Mutations in an antibody Fv modelled against a HicB family antitoxin

Target, a type II toxin-antitoxin system HicB family antitoxin from Hyphomicrobiales (possibly a single domain of it): MRHFLAILEDAGPNHAVGVWFPDVPGCFSAGDTFDEALVNAREALASHLALLRSEGAALPSPRTIEELKRDSEVAGELKDYIVAAVDYDEAAISEAAE

Starting Fv: VH: QVQLQESGPGLVKPSETLSLTCTVSGGVLIHILLQWGWIRQPPGKGLEWIGSIGYGGRTNYNPSLKSRVTISVDTSKNQFSLKMNSMTAADTAVYYCARELTSIVSKKHGIVASWLDYWGQGTLVTVSS VL: QSALTQPPSVSGAPGQRVAISCTGSSANIGAGHLVHWYQQLPRTAPKLLIYGNKFRSSGVPDRFSGSQSGTSASLVITGLQPEDEADYFCQSYDLSDGRLVFGTGTKVTVL

Here is the predicted structure of the unmutated complex.
Amino acid sequence: MRHFLAILEDAGPNHAVGVWFPDVPGCFSAGDTFDEALVNAREALASHLALLRSEGAALPSPRTIEELKRDSEVAGELKDYIVAAVDYDEAAISEAAE
Amino acid sequence: QVQLQESGPGLVKPSETLSLTCTVSGGVLIHILLQWGWIRQPPGKGLEWIGSIGYGGRTNYNPSLKSRVTISVDTSKNQFSLKMNSMTAADTAVYYCARELTSIVSKKHGIVASWLDYWGQGTLVTVSS
Amino acid sequence: QSALTQPPSVSGAPGQRVAISCTGSSANIGAGHLVHWYQQLPRTAPKLLIYGNKFRSSGVPDRFSGSQSGTSASLVITGLQPEDEADYFCQSYDLSDGRLVFGTGTKVTVL
């Protein structure tokens, strides 16, 4: 089982909870609640990785939280927002990309 | 990497039908995250979305053009196409095909983010007698 | 058909900051639909610059940033460079216009 770290932003009662992946550029998701945002993020990650595979692109390699803390572009987000691990099934991504 | 290329005639007579094809290379045509769009730009003017076709063959069209537009997919050639009937001089423009990527924002409120991450180079279509 | 409103032009000297507004309505940006930005260099196709209000497309320098508030969005270019001279278009979603709606476009001139 592998995962990417995701960043979740709760922008208030009139906004969705936003989700993005520092290590998967272009993969963005959201939900009306944190729980919905995580469910949607799992689906978005799997679909996006399958699309990248189908394009012949190398899949991104997930970084650990310690590695992300050393990235100045990401470190502020880790401090200001909620971080979650979002799992993906590497075998299922390869099959879906066919 | 994904590339899109428009093809078709550059000159169309008034009242005739425009037929353009977009060839997609370096990627798949059918995917749940993808739609395939047509956008036009009259010379010196802004961008106007014509319509898109998505997973399962679902189409969405600009209401101002809907009565004249058909977008279709040919998966055997990895192509999608635009047909626009009853062309007039006002339809003279550069026509672009583009890939539309989507993300769910709110299932409850029906909000989906959609943006155009790859564009063709464009083809000028002139409507003239 | 409604469009998102942008200023027709803005200008700045190299190194300066310019901002481009994108004004919508309660039917599009105000309903929570996100804003995306495209750069169109002279005689070329548009290219994705910003998606999802604030995320830069691959290869876009960090001097480009986007934000959204209320019914409006903004694209900011800091450290303006000669190669930034282009037309810029915002885009959002509006079900009354059949889904995608573009802004009127802004020409950025580098003095």

HC and LC mark the antibody's heavy and light chains, and residues without a prefix belong to the target. Numbering is sequential along each chain. All structures and outcomes are model predictions, and experiments could show different effects on binding.

In the starting complex, HC CDR-H1 lies along a target helix bearing S47, H48, L51 and S54, while HC R99 forms a salt bridge with E55. CDR-H3 follows the strand containing F28 and A30 and reaches D32 and E43. The LC covers W20, G26 and F28 and forms salt bridges with E9 and E73. Each mutant is made from, and compared with, the best design so far, called the reference.

Mutant 1. HC V28I + HC V105Y is predicted to be tolerated, with no clear gain. In CDR-H1, the slightly longer HC I28 keeps the valine's contact with S54 and also reaches L51. In CDR-H3, HC V105 rests against A30, whereas the tyrosine finds no stable partner. A gain and a loss may cancel, or neither may matter much. The starting design remains the reference.

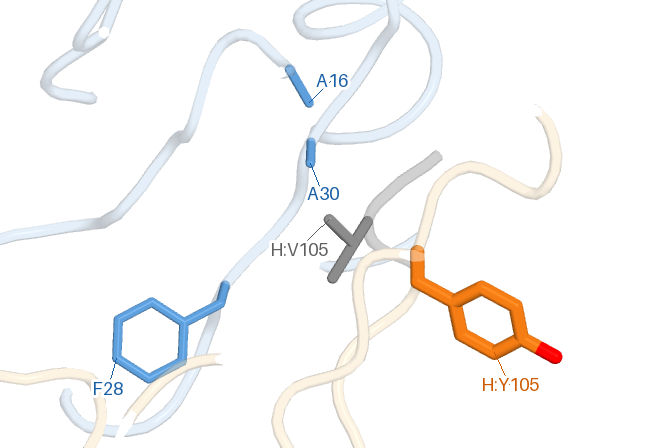
HC V105Y near A16, F28 and A30, with the old side chain in gray, the new one in orange and target residues in blue. Here and below, any dashes link polar atoms that lie close in one sampled model; the discussion ignores those that don't recur across predictions.

Mutant 2. HC H31F + LC L34R is predicted to be damaging. In the reference, HC H31 of CDR-H1 lies against L51, and LC L34 of CDR-L1 against F28. The mutant cannot be placed reliably on the target, so its contacts are unknown. Putting a charge beside the F28 ring and removing the histidine's polar atoms are both plausible costs. Neither mutation is kept.

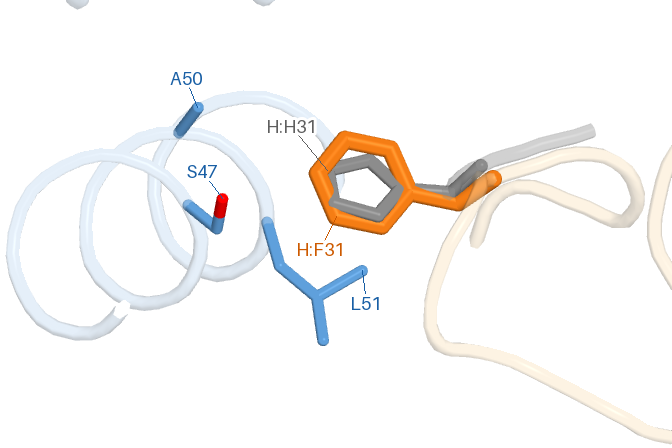
HC H31F with S47, A50 and L51.

Mutant 3. HC K107G + LC K54R is predicted to be strongly advantageous. HC K107 gives up its salt bridge with E43, and the glycine hydrogen-bonds to E36 through its backbone. In CDR-L2, LC R54 pairs with E77, replacing the lysine's contacts with E9 and W20. HC I104 now nestles against N40, E43 and A44, although HC V28 leaves S54, and HC S103 and HC S106 lose hydrogen bonds to F28 and D32, respectively. The flexible glycine may let CDR-H3 settle closer to the helix, but its effect cannot be separated here from the arginine's. Both mutations enter the reference.

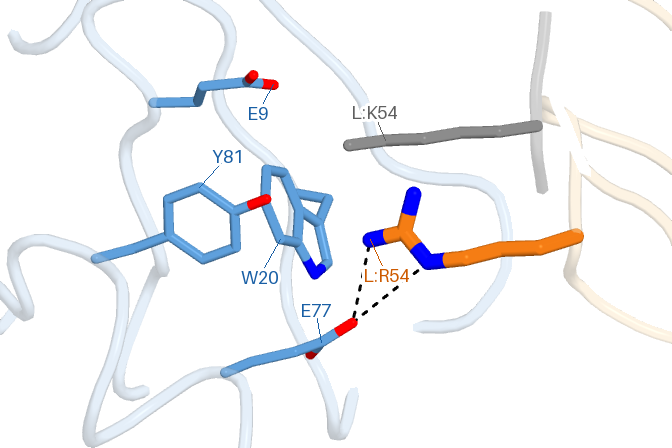
LC K54R with E9, W20, E77 and Y81.

Mutant 4. For HC L33F + HC K108Y, the predicted effect is severely damaging. HC L33 in CDR-H1 normally sits against S47 and H48, and the backbone of HC K108 in CDR-H3 hydrogen-bonds to D32. No trustworthy binding arrangement emerges for the mutant. A rigid ring may crowd the helix, or losing a positive charge near D32 may hurt. The pair is discarded.

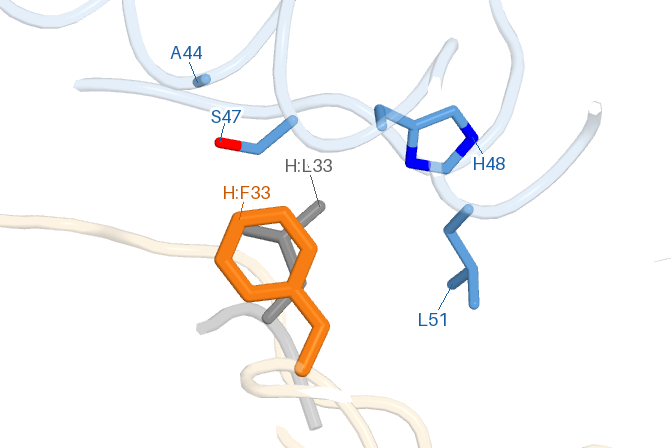
HC L33F with A44, S47, H48 and L51.

Mutant 5. HC S106N is predicted to be highly damaging. In the reference, this CDR-H3 serine pairs its backbone with that of A30 and hydrogen-bonds to E36 and N40. Asparagine holds on to N40 alone. HC I104 also loses its backbone pairing with A30 and its contact with N40, and HC H109 loses its bond to D32. The larger side chain probably displaces the loop from the strand, and the serine stays.

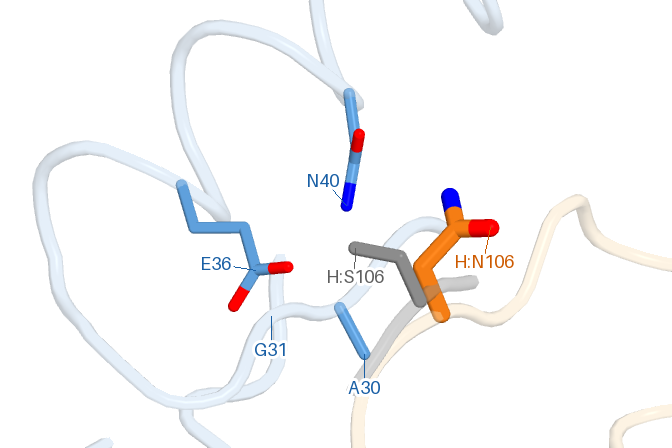
HC S106N with A30, G31, E36 and N40.

Mutant 6. HC V105F is also predicted to be highly damaging. The valine fits against A30, but phenylalanine only grazes it, and neighbouring HC I104 loses the A30 backbone bond and its contacts with N40 and E43. A new contact between HC L33 and L51 and a bond from LC Y51 to G26 do not compensate. Since tyrosine was tolerated here in mutant 1, alongside another mutation, the cost of a ring may depend on how the loop sits after mutant 3. Valine is retained.

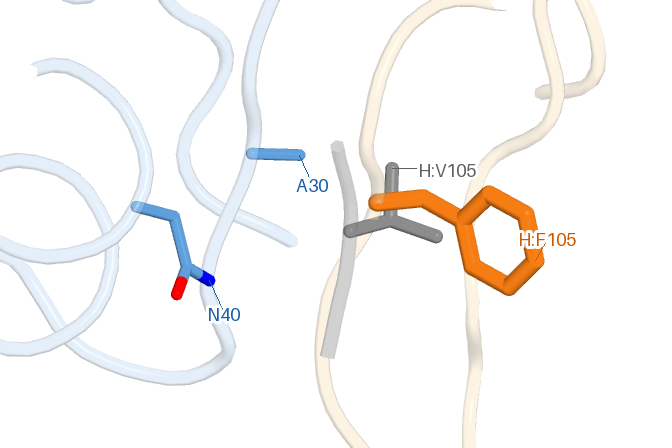
HC V105F with A30 and N40.

Mutant 7. HC L33P + HC H109D has a damaging predicted effect. Proline keeps S47 but exchanges H48 for L51, and nearby HC H31 touches A50 while losing its hydrogen bond to the S47 backbone. In CDR-H3, HC H109 lies along the loop formed by N14, H15 and A16. Aspartate abandons that loop and, though still bonded to D32 through its backbone, places a negative charge beside it. HC S106 also loses its pairing with A30. Charge repulsion and a distorted CDR-H1 could each contribute, and the reference is unchanged.

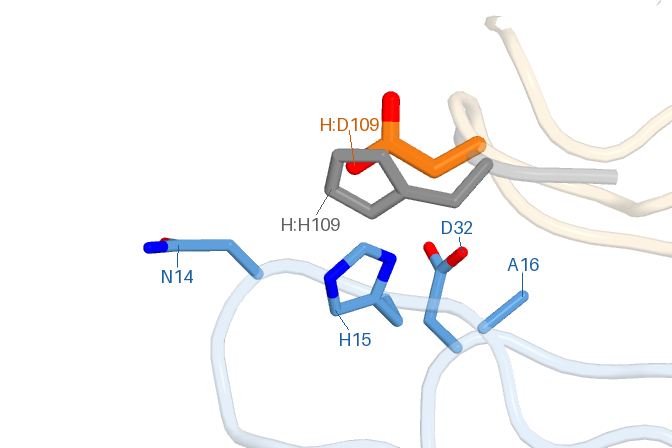
HC H109D with N14, H15, A16 and D32.

Mutant 8. HC A113I is predicted to be advantageous. Both residues contact F28 from CDR-H3, but isoleucine offers more nonpolar surface and probably covers the ring more fully. LC Y51 gains a hydrogen bond to the G26 backbone, while HC H109 loses its bond to D32 and HC I111 its contact with A30. This mutant becomes the reference.

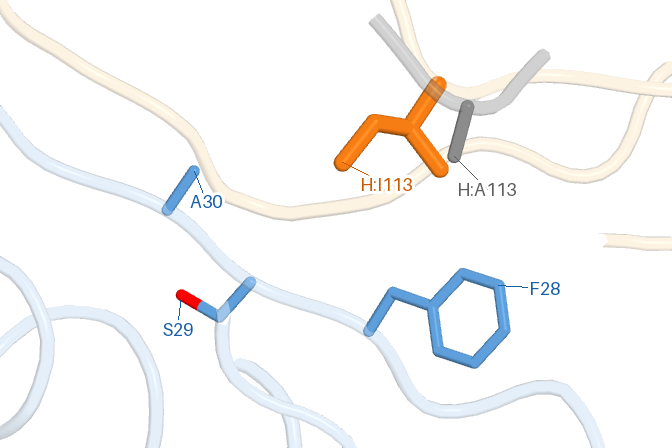
HC A113I with F28, S29 and A30.

Mutant 9. The predicted effect of HC Q35Y is advantageous. Neither glutamine nor tyrosine at this CDR-H1 position makes a lasting contact with the target, so the interface contacts do not explain the gain. The ring might support the binding loops from within the antibody. The mutation is carried forward.

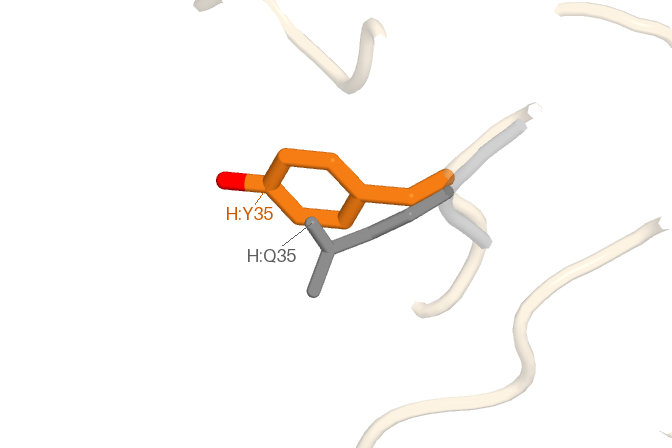
HC Q35Y, with no target residue close enough to be drawn.

Mutant 10. HC S106N, now in a reference containing HC A113I + HC Q35Y, is predicted to be damaging. The serine's bonds to A30, E36 and N40 give way to glancing contacts with these residues and G31. HC I104 and HC I113 pick up S29, but HC S103 loses its bond to S29 and its contact with the F28 side of the strand, and HC H31 its bond to S47. The penalty is milder than in mutant 5, yet again suggests a tight fit around serine, which is kept.

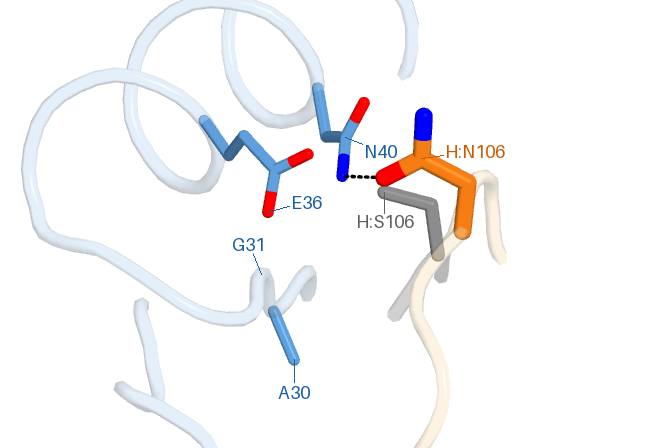
HC S106N with A30, G31, E36 and N40.

Mutant 11. HC H109R is predicted to be tolerated, performing about as well as the reference. Arginine still lies against N14 and H15, loses A16, and hydrogen-bonds to the backbone of N14 instead of H15. Unlike the aspartate in mutant 7, it preserves contact with this loop and brings no negative charge toward D32, which may explain the tolerance. Histidine remains in the reference.

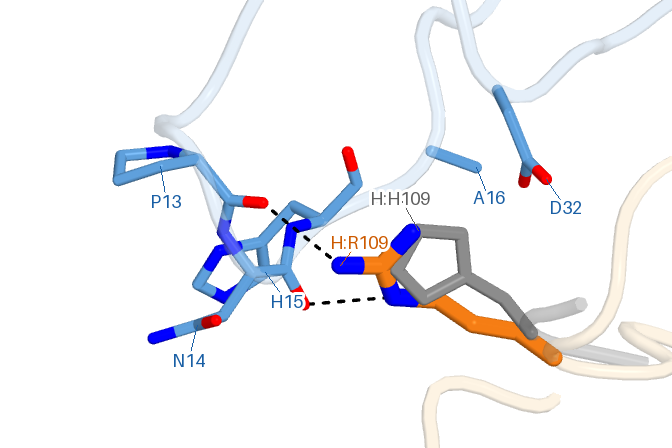
HC H109R with P13, N14, H15, A16 and D32.

Mutant 12. LC F55M in CDR-L2 is predicted to be damaging. Methionine touches W20 and F28 just as phenylalanine does, so the partners alone do not account for the loss. A flat, rigid ring probably complements these aromatic residues better than a flexible chain. The mutation is not adopted.

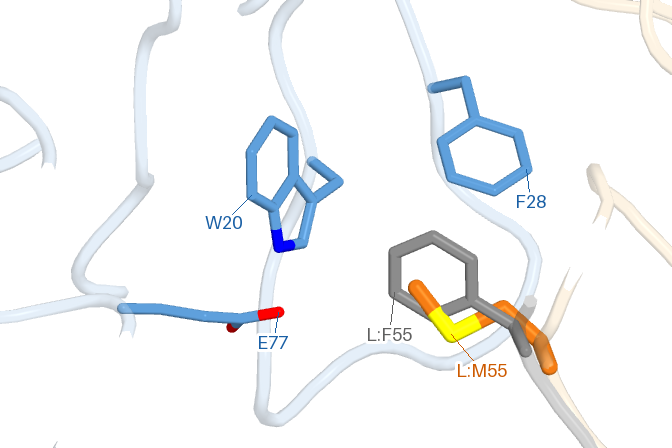
LC F55M with W20, F28 and E77.

Mutant 13. For HC L33I, the prediction is strongly damaging. Isoleucine keeps S47 and H48 and even adds L51, but elsewhere HC S103 loses its hydrogen bond to the S29 backbone and LC L34 comes off F28. Branching closer to the backbone may shift how the whole Fv sits. With mutants 4 and 7, this suggests that the position needs leucine's particular shape, and leucine stays.

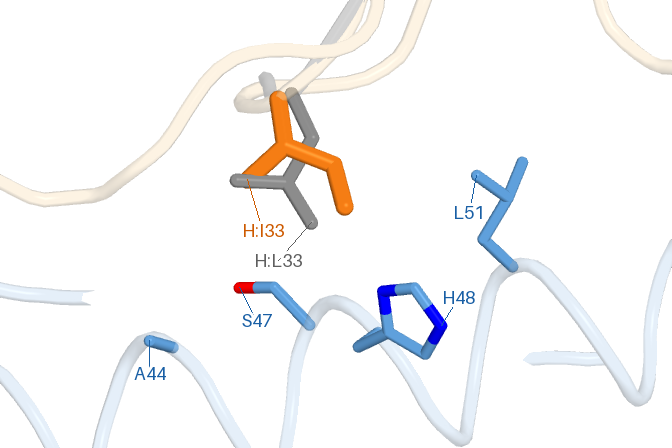
HC L33I with A44, S47, H48 and L51.

Mutant 14. HC S103N + HC S106R is predicted to be damaging. HC S103 in CDR-H3 hydrogen-bonds to the backbone of F28 and S29, whereas asparagine merely brushes G26 and F28. HC R106 makes only slight contact with N40 and none of the serine's bonds. HC I104 separates from A30, N40 and E43, although HC L33 gains L51 and HC V105 gains S29. Either larger side chain could be prying the loop off the strand, and neither is kept.

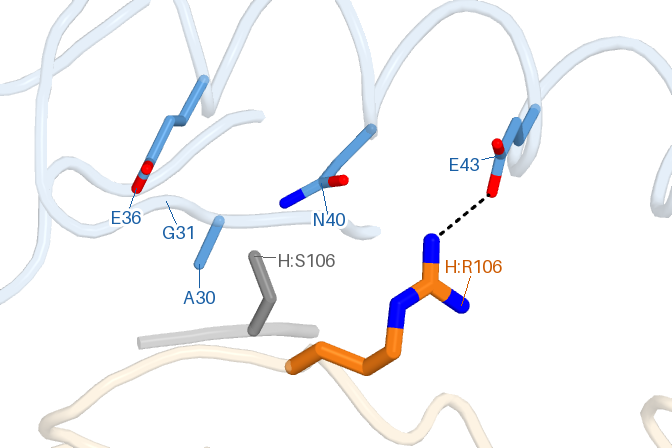
HC S106R with A30, G31, E36, N40 and E43.

Mutant 15. HC S106N + HC G107K is predicted to be severely damaging. Asparagine again forfeits the serine's bonds and only skims A16, A30 and D32. The glycine sits loosely by D32 and E36, while the restored lysine finds no steady partner, not even E43. HC S103 and HC I104 lose their hydrogen bonds to the strand, despite added contacts from HC V28, HC L33 and HC V105. The result is worse than for HC S106N alone in mutant 10, which supports glycine at HC position 107. The reference stands.

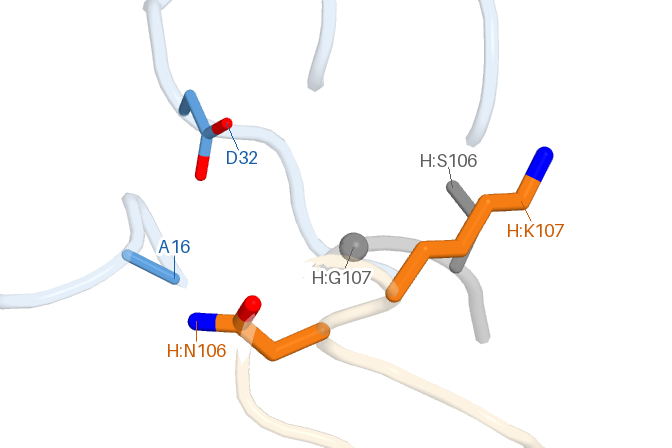
HC S106N + HC G107K with A16 and D32, the old binder overlaid on the new pose.

Mutant 16. HC G27R is predicted to be strongly damaging. This CDR-H1 glycine lies at the edge of contact with E55, so arginine might seem a natural partner, but the mutant yields no dependable model of the complex. The loop may need glycine's backbone freedom or lack room for a side chain. Glycine is retained.

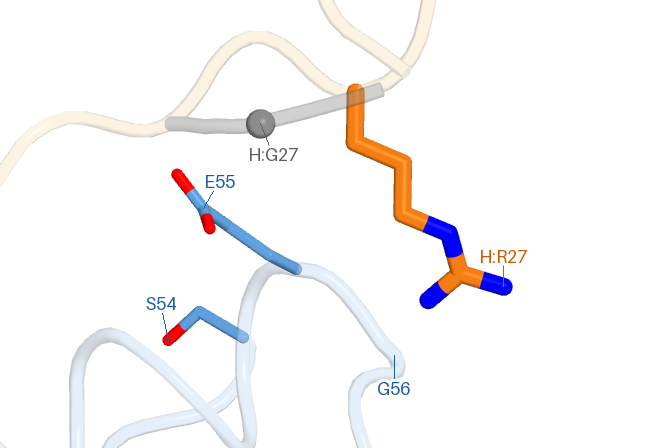
HC G27R with S54, E55 and G56.

The best design is mutant 9, carrying HC Q35Y + HC K107G + HC A113I + LC K54R. It is predicted to bind far better than the starting Fv, and its interface is modelled with confidence.

Final Fv: VH: QVQLQESGPGLVKPSETLSLTCTVSGGVLIHILLYWGWIRQPPGKGLEWIGSIGYGGRTNYNPSLKSRVTISVDTSKNQFSLKMNSMTAADTAVYYCARELTSIVSGKHGIVISWLDYWGQGTLVTVSS VL: QSALTQPPSVSGAPGQRVAISCTGSSANIGAGHLVHWYQQLPRTAPKLLIYGNRFRSSGVPDRFSGSQSGTSASLVITGLQPEDEADYFCQSYDLSDGRLVFGTGTKVTVL

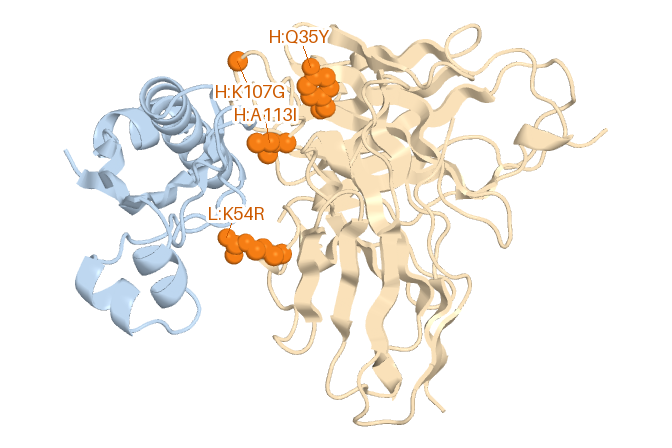
The final complex, with the target in pale blue, the binder in pale orange and side chains that differ from the start as orange spheres.

Against this target, the predictions favor a CDR-H3 that runs closely along the strand from F28 to A30. Small serines at HC positions 103 and 106 supply hydrogen bonds, HC I104 pairs with the A30 backbone while leaning on N40, E43 and A44, and compact HC V105 and flexible HC G107 appear to preserve that fit. Around F28 and W20, they favor nonpolar cover from HC I113, HC W115, LC L34 and an aromatic LC F55. The helix bearing S47, H48 and L51 is met by HC H31 and leucines at HC positions 33 and 34, and tyrosine is preferred at HC position 35 without contacting the target.

Positive residues at HC position 99 and LC positions 54 and 56 match E55, E77 and E73, and HC position 109 accepts histidine or arginine. The predictions argue against enlarging HC S106, placing phenylalanine at HC position 105, reshaping HC L33, replacing HC G27 with arginine and, less certainly, putting an acidic residue beside D32.